# Nanobody mutations against D,D-heptose 1,7-bisphosphate phosphatase

The target is D,D-heptose 1,7-bisphosphate phosphatase from Actinomycetes.

Target sequence: MDTARDVHGGDTASEPSTRMTEGLPGLAFDLVLLDRDGVLNRDLARGVRHQSDWEWLPEAREAVRMLSESGTRMMVVTNQANIGRGLLARAELNAIHRRMIDGLRPVRFSLDDVFACPHTPDDGCLCRKPRPGMILAALKRAQVRPDRTLLIGDQESDIAAAQAAGCWAIHVRSGKGDPPEDARAGHLGSACDLLSVVRSLHGSDRPGTARPNQG

Starting nanobody, numbered sequentially along the chain: QVQLQESGGGLVQPGGSLRLSCAASGFTSNDWLLYWVRQAPGEGREWVSVIDLEDGSTYYADSVKGRFTIARDNVKNTLYLLMDSLKSDDTAVYYCAALAYGGALVPGGDHWGQGTQVTVSS

Predicted complex (target, then binder):
């Protein structure tokens, strides 16, 4: 029953400016879940609908390479509502993801490491973030515990999906979303981009002695 | 093919309990999530609870955590939603649904039942 919401809150001023936990000491992850748009590639207003729309964000490939060299398993979890809208064919999504995978070489990544929700918001599915379905499927395929898993995303829906699955989450400012304003269990803060997150993970090389808050 | 059929809806008093059932068959593997979704009048669909067919792990939306229980009877191939401490804002059509996760989450949509009405009297 010890439910300490780290309540330096009475002591920490009304406006803590910390965007991310520096160094993340005591946390180690067996699985990192990556949002696609706004984390790996430039987010487009109409979405990436053809492989020629793909543009890597600066240093995203370097960040993935560093995670891979540290032995961290990675998967992608992405909302792709343009499929459900009829604006993106499944074959073209596969072509986009093959281009992504080719751009990550020599990091070994395959289509089996990519989870894409094809549904529109109105479909009410389980898989579209902020719902946890893709994260739950990824955890199962990887056989990794939620408290050993970090989701990195650029929108509040990513943070909420991680919370629903019991995973840790970090927001990145490289996409279009702002960090959530309210404290959420497992939300570790915000960083400029994926490389900044990865550098923080490597600066705190300790086995997982901490857990996401569990309500 | 996957087939889902809900039953057990009805009228119930606030604070009361109700059990929904979903006859759920046609699965060729255990790589499925079975879940309940609800839709209140004038609202979008809201996920309620999910169970993993392979290992029985369960998950709940914050709005129902501690009050609702998802369970499966493998002998009867039936999914249940046990609802306790019902409130008026639990009034909705409840749907049973299934999501495959053994491959990429790729198109065809979820499989859905036809829904069952739950009304919590004011």
């Amino acid at each position: 029953m010890d439910t300490a919401r780290d309540v330096h809150g009475g002591d920490t001023a009304s406006e803590p400016s910390t965007r991310m936990t520096e160094g993340l000491p005591g946390l180690a992850f067996d699985l990192v879940l990556l949002d696609r748009d706004g984390v790996l590639n430039r987010d487009l207003a109409r979405g990436v609908r053809h492989q020629s729309d793909w543009e890597w964000l600066p240093e995203a490939r370097e960040a993935v390479r560093m995670l891979s060299e540290s032995g961290t398993r990675m998967m992608v979890v992405t909302n792709q509502a343009n499929i459900g809208r009829g604006l993106l064919a499944r074959a073209e999504l596969n072509a986009i993801h093959r281009r992504m995978i080719d751009g990550l070489r020599p990091v070994r990544f395959s289509l089996d490491d990519v989870f894409a929700c094809p549904h529109t918001p109105d479909d009410g599915c389980l898989c579209r973030k902020p719902r946890p379905g893709m994260i739950l499927a990824a955890l199962k395929r990887a056989q990794v515990r939620p408290d050993r898993t970090l989701l990195i995303g650029d929108q509040e829906s990513d943070i909420a999906a991680a919370q629903a699955a019991g995973c840790w989450a970090i927001h990145v400012r490289s996409g279009k979303g702002d960090p959530p304003e309210d404290a959420r269990a497992g939300h570790l803060g915000s960083a400029c981009d994926l490389l900044s997150v990865v550098r923080s993970l490597h600066g705190s090389d300790r086995p997982g002695t901490a857990r996401p808050n569990q309500g | 093919q996957v087939q889902l059929q809900e039953s057990g809806g009805g009228l119930v008093q606030p604070g009361g309990s109700l059990r929904l059932s979903c006859a759920a068959s046609g699965f060729t593997s255990n790589d499925w999530l079975l879940y309940w979704v609800r839709q209140a009048p004038g609202e979008g669909r809201e996920w309620v609870s999910v169970i993993d067919l392979e290992d029985g792990s369960t998950y709940y939306a914050d709005s129902v955590k501690g009050r609702f229980t998802i369970a499966r009877d493998n002998v009867k191939n039936t999914l249940y939603l046990l609802m306790d401490s019902l409130k008026s804002d639990d009034t909705a059509v409840y749907y049973c649904a299934a999501l495959a996760y053994g491959g990429a989450l790729v198109p065809g949509g979820d499989h859905w039942g036809q829904g069952t009405q739950v009304t919590v009297s004011s």

All structures and binding changes here are computed predictions, not experimental observations.

## Variant 1: Y35I

Q: The binder's Y35, in CDR1, rests against target L126 and hydrogen-bonds to its backbone. Does Y35I, as my colleague thinks, bind more poorly than the reference, meaning the best design so far (here the start)?

A: Yes, predicted binding is weaker. No reliable pose emerges, but isoleucine is shorter and has no hydroxyl, so it probably cannot engage the target's loop as tyrosine does.

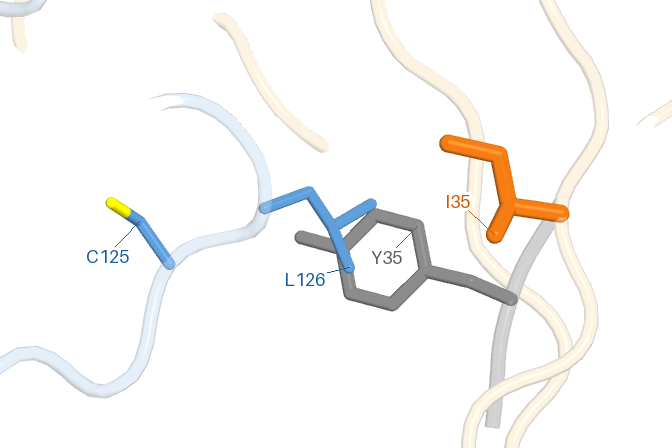
Y35I beside target C125 and L126, with the old side chain gray, the new one orange and target residues blue. Here and below, any dashes link polar atoms that lie close in one sampled model; the description keeps to bonds found in a majority of the models.

## Variant 2: L33T

Q: Suppose someone swaps in L33T, changing a CDR1 leucine that touches target L136. Is that an upgrade?

A: No, it is a large predicted downgrade, with no dependable structure to inspect. The smaller, more polar threonine presumably covers this hydrophobic spot on a target helix poorly.

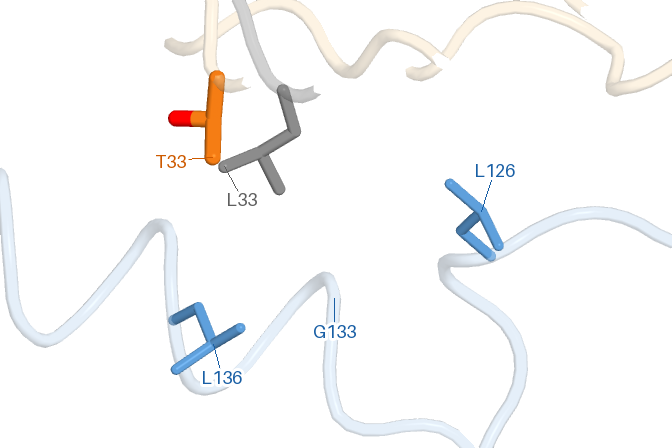
L33T with target L126, G133 and L136.

## Variant 3: Y101Q

Q: Y101Q replaces a CDR3 tyrosine lying against target A137 and K140. Claim: the variant and the reference bind about equally. True or false?

A: False; the variant is predicted to bind worse. Its placement is uncertain, though glutamine plausibly lacks the broad face that the ring offers to the alanine and the lysine's carbon chain.

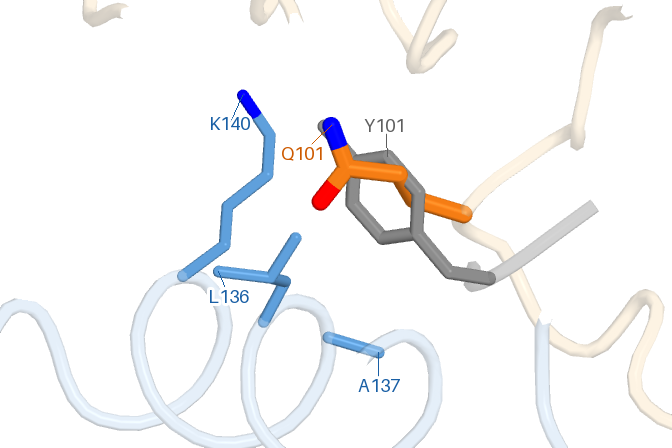
Y101Q with target L136, A137 and K140.

## Variant 4: Y101R

Q: Y101R removes the same ring from target A137 and K140. My colleague expects poorer binding than the reference. Do you agree?

A: Yes, the prediction sides with your colleague. The new contacts cannot be assigned with confidence. Arginine may repel K140, but since neutral glutamine also falls short, losing the ring is the simpler explanation.

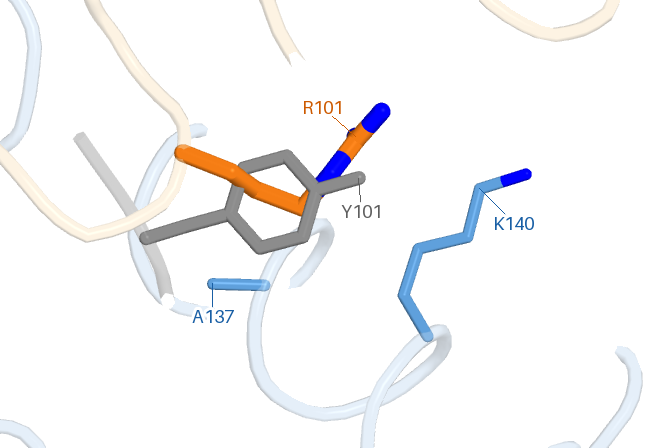
Y101R with target A137 and K140.

## Variant 5: P107L

Q: The binder's P107, in CDR3, leans on target R90. Would swapping in P107L be an upgrade?

A: Yes, a large predicted upgrade, and this variant becomes the reference. L107 touches target C127 and forms a backbone-to-backbone hydrogen bond with A116, in a target strand. Proline has no amide hydrogen and restricts the chain, so leucine probably frees CDR3 to pair with that strand while adding a hydrophobic side chain that fits beside it.

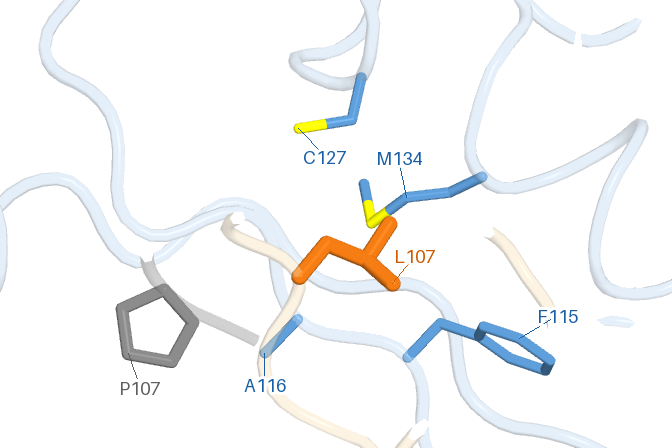
P107L with target F115, A116, C127 and M134, the old binder overlaid on the new pose.

## Variant 6: E54R

Q: E54R changes a CDR2 glutamate that forms a salt bridge with target K140. Claim: binding stays about level with the reference. True or false?

A: False; computed binding is far worse, and no trustworthy pose is found. Reversing the charge likely turns attraction to the lysine into repulsion.

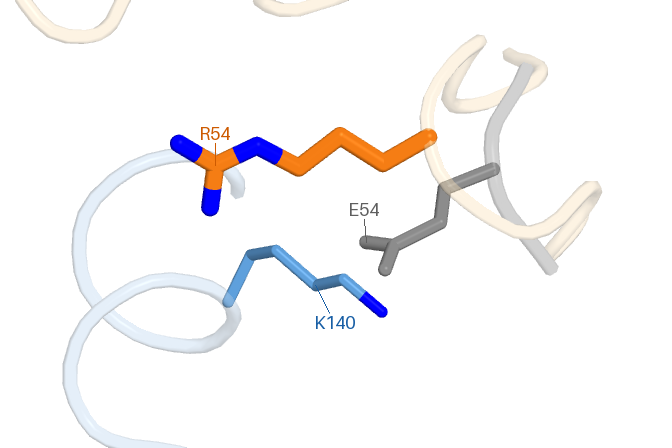
E54R with target K140.

## Variant 7: L105T

Q: The binder's L105, in CDR3, touches target V114 and shares a backbone hydrogen bond with A116. Is it true, as my colleague thinks, that L105T weakens binding?

A: No, it is predicted to bind far more strongly and joins P107L in the reference. T105 keeps the A116 bond, adds hydrogen bonds to the backbone of target L111 and V114, and sits against D112 and F115. A small hydroxyl-bearing residue seems well suited to these available backbone groups.

The contacts around target L126 also shift: binder L33, W47 and V50 now touch it, A97 and W112 no longer do, and Y35 loses its hydrogen bond.

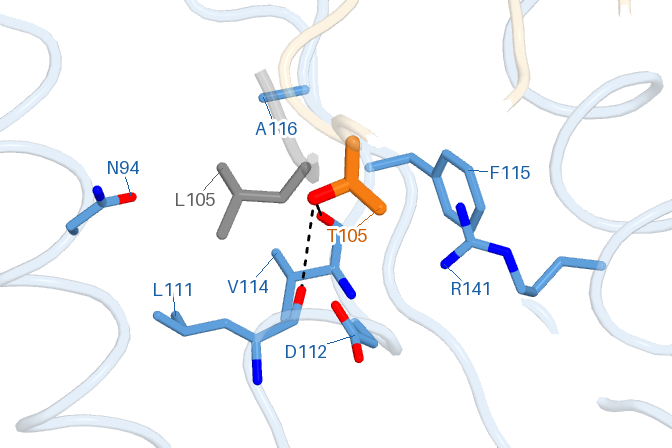
L105T with target L111, D112, V114, F115 and A116.

## Variant 8: Y35M

Q: The binder's Y35 now simply rests against target L126. Suppose someone introduces Y35M. Is that an upgrade?

A: No, the modelled result is a steep downgrade. Methionine still reaches L126, although binder W47 loses touch with it. As isoleucine also does worse, the rigid aromatic ring may organize the packing around this leucine in a way that aliphatic chains cannot.

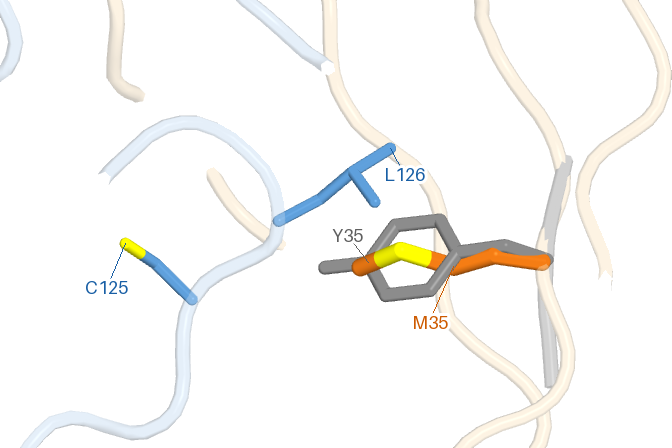
Y35M with target C125 and L126.

## Variant 9: D55N

Q: D55N alters another CDR2 residue that makes a salt bridge with target K140. Claim: this variant binds about as well as the reference. True or false?

A: False; it is expected to bind worse. N55 has no lasting target contact, and binder T105 loses target F115, while binder E54 gains packing against K140. Asparagine is nearly the same shape as aspartate, which points to the missing charge as the cause.

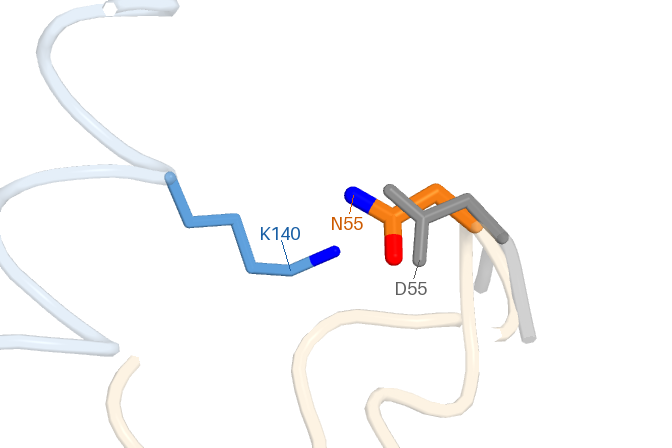
D55N with target K140.

## Variant 10: T105P

Q: The binder's T105 hydrogen-bonds to the backbone of target L111, V114 and A116 and touches D112 and F115. My colleague thinks T105P binds more poorly. What is your opinion?

A: The prediction agrees: binding is weaker. Proline retains only the A116 bond, and the backbone of binder G103 loses a hydrogen bond to target R141. Removing threonine's hydrogen-bond donors is the likely cost.

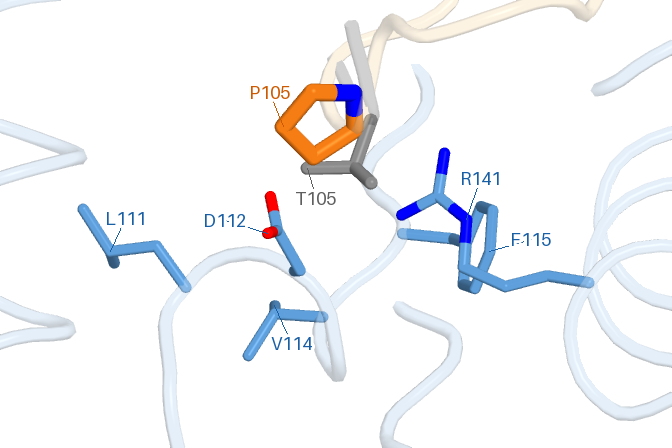
T105P with target L111, D112, V114, F115 and R141.

## Variant 11: G109D

Q: The binder's G109, in CDR3, has no consistent contact with the target. Would G109D be an upgrade?

A: No, predicted binding is more of a wash, and the reference stays. Aspartate finds no partner either, which may explain the tie. Elsewhere, binder Y35 gains hydrogen bonds to the backbone of target L126 and G133, and binder A97 touches L126 in place of L33, W47 and V50.

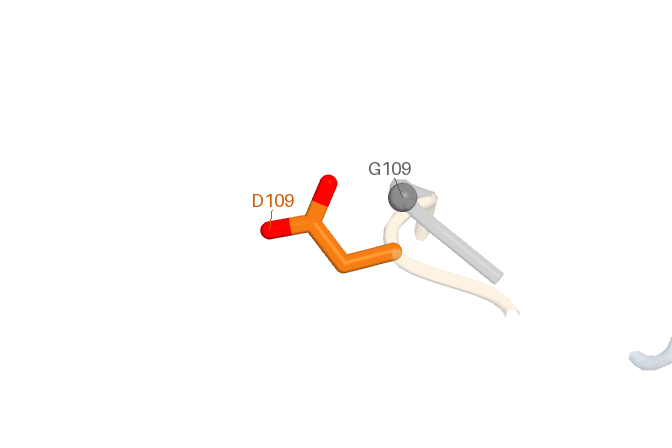
G109D, with no target residue near enough to draw.

## Variant 12: L107Y

Q: L107Y replaces the binder leucine that pairs with the backbone of target A116 and touches C127 and M134. Claim: the variant and the reference bind about equally. True or false?

A: False; the variant is computed to bind far worse. Tyrosine only grazes target R90, A116, P118 and H119, and the backbone bond is gone. Binder Y35 gains bonds to target L126 and G133, while binder L33, W47 and V50 leave L126. The ring is probably too bulky for leucine's niche.

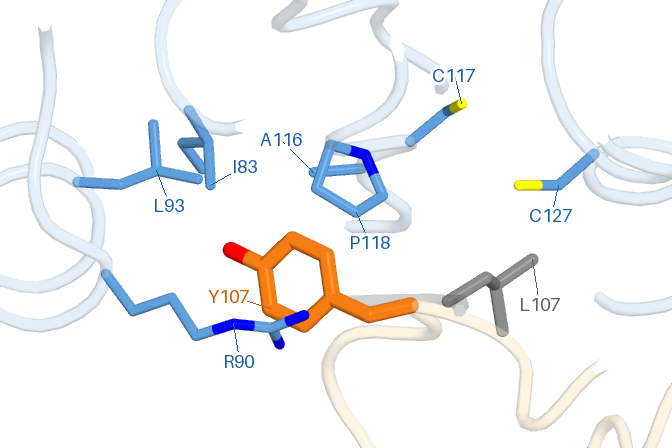
L107Y with target R90, A116, P118 and C127.

## Variant 13: G109R

Q: G109R puts arginine at the CDR3 glycine that lacks a regular target partner. Is binding poorer than for the reference, as my colleague suspects?

A: No, predicted binding is stronger, and G109R is carried forward with L105T and P107L. Arginine itself only brushes target H119, but the backbone of binder G108 now hydrogen-bonds to H119, and binder D110 bonds to the backbone of target L126. The benefit may come indirectly through the loop's shape. Merely replacing glycine seems insufficient, since aspartate brings no gain.

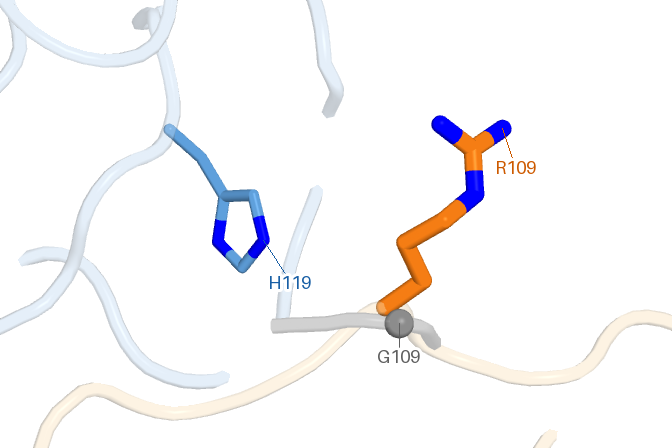
G109R with target H119.

## Variant 14: L99K

Q: Suppose someone swaps in L99K, at a CDR3 leucine that sits against target L126. Does that improve on the new reference?

A: No, it is a large downgrade in predicted binding. Lysine touches L126 and C127, and binder A97, D110 and W112 also meet L126. However, binder L33 and V50 lose that leucine, and the bond from binder G108 to target H119 disappears. Burying a charge in this hydrophobic cluster likely costs more than the new contacts return.

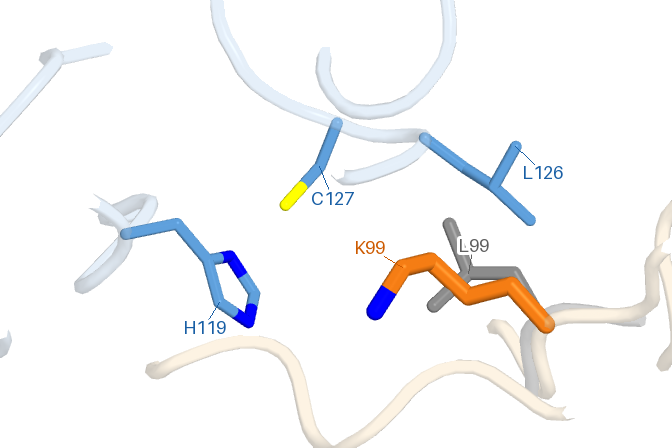
L99K with target H119, L126 and C127.

## Variant 15: V106I

Q: V106I enlarges a CDR3 valine that touches target R90 and P118. Claim: binding is about equal to that of the reference. True or false?

A: True, the two are predicted to bind about equally, so valine stays. Isoleucine keeps both contacts and reaches target L93 and A116, while the backbones of binder I106 and L107 hydrogen-bond to R90. The contacts do not explain why these additions bring no advantage.

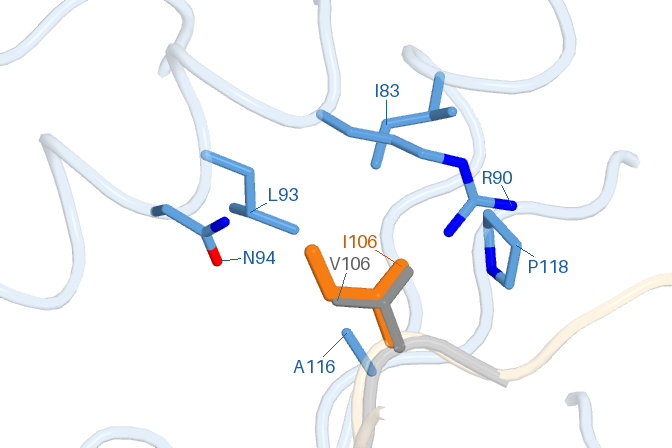
V106I with target R90, L93, A116 and P118.

## Variant 16: T105V

Q: T105V changes the binder threonine that bonds to target L111, V114 and A116 and lies against D112 and F115. My colleague expects weaker binding. Is that so?

A: Yes, modelled binding is much weaker. Valine keeps the D112 contact and the A116 bond but loses the rest, and binder G103 lets go of target R141. Valine is close to threonine in shape, with a methyl in place of the hydroxyl, so this comparison is the clearest sign that the hydroxyl matters.

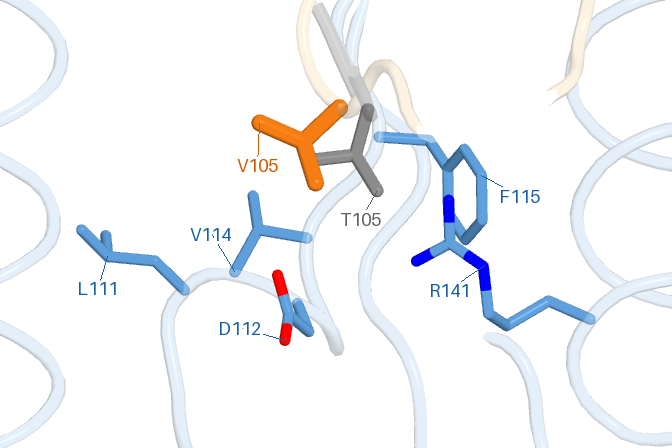
T105V with target L111, D112, V114, F115 and R141.

## Variant 17: T105P

Q: With G109R in the reference, binder T105 still engages target L111, D112, V114, F115 and A116. Would T105P be an upgrade in this setting?

A: No, it is a large predicted downgrade. Proline keeps the A116 bond and touches L111 and V114, but cannot donate hydrogen bonds to them. Filling the space apparently does not substitute for satisfying the target's backbone.

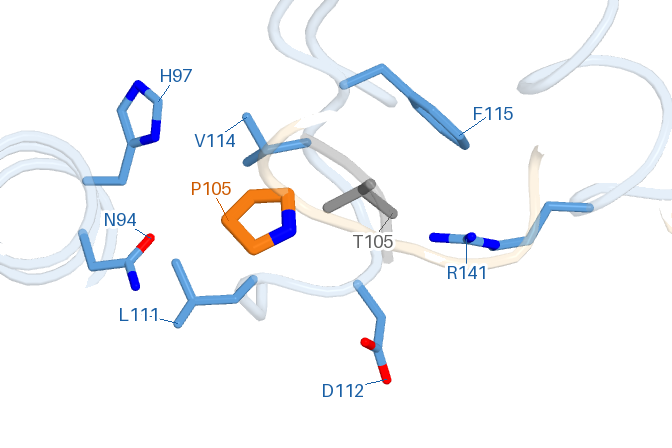
T105P with target N94, H97, L111, D112, V114 and F115.

## Variant 18: L107R

Q: The binder's L107 pairs with the backbone of target A116 and nestles among C127, M134 and A137. Claim: L107R leaves binding about the same. True or false?

A: False; predicted binding is far worse. Arginine holds no stable target contact. Binder T105 loses its bond to target L111 and its contact with D112, and binder D52 stops packing against target K140, though binder V106 gains target C127. The hydrophobic niche probably rejects the charged side chain, unsettling the neighbouring loop.

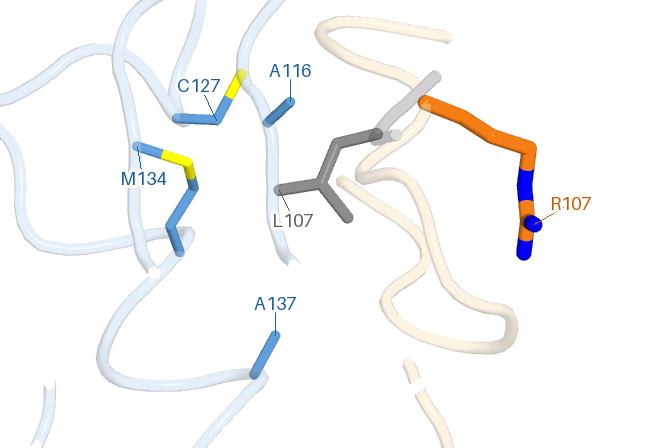
L107R with target A116, C127, M134 and A137.

## The final design: L105T/P107L/G109R

The best design overall is variant 13. It is predicted to bind far better than the start, and its interface is modelled with confidence.

Final sequence: QVQLQESGGGLVQPGGSLRLSCAASGFTSNDWLLYWVRQAPGEGREWVSVIDLEDGSTYYADSVKGRFTIARDNVKNTLYLLMDSLKSDDTAVYYCAALAYGGATVLGRDHWGQGTQVTVSS

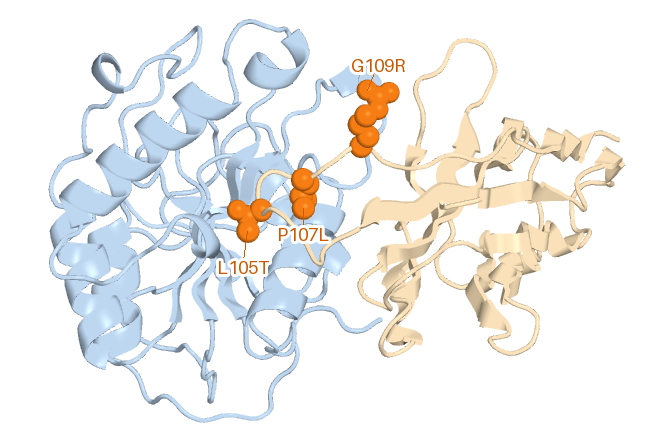
The whole final complex, with the target pale blue, the binder pale orange and the side chains of L105T/P107L/G109R as orange spheres.

## What this target wants from a binder

The predictions favor a CDR3 that pairs with the target's strand at A116. Binder position 105 does best with threonine, whose hydroxyl can bond to the target's backbone; leucine, valine and proline all fall short. Position 107 does best with leucine against target C127, M134 and A137, rather than proline, a bulky ring or a charge. Position 106 accepts valine or isoleucine, and arginine at 109 helps, perhaps indirectly.

Around target L126 and L136, the predictions favor leucines at binder positions 33 and 99 and tyrosine at 35. Near target K140, they favor tyrosine at binder position 101 and acidic residues at 54 and 55, joined in the final model by a salt bridge from binder D52. The changes to avoid are removing either aromatic ring, placing polar or charged side chains in the hydrophobic cluster, and neutralizing or reversing the negative charges facing K140.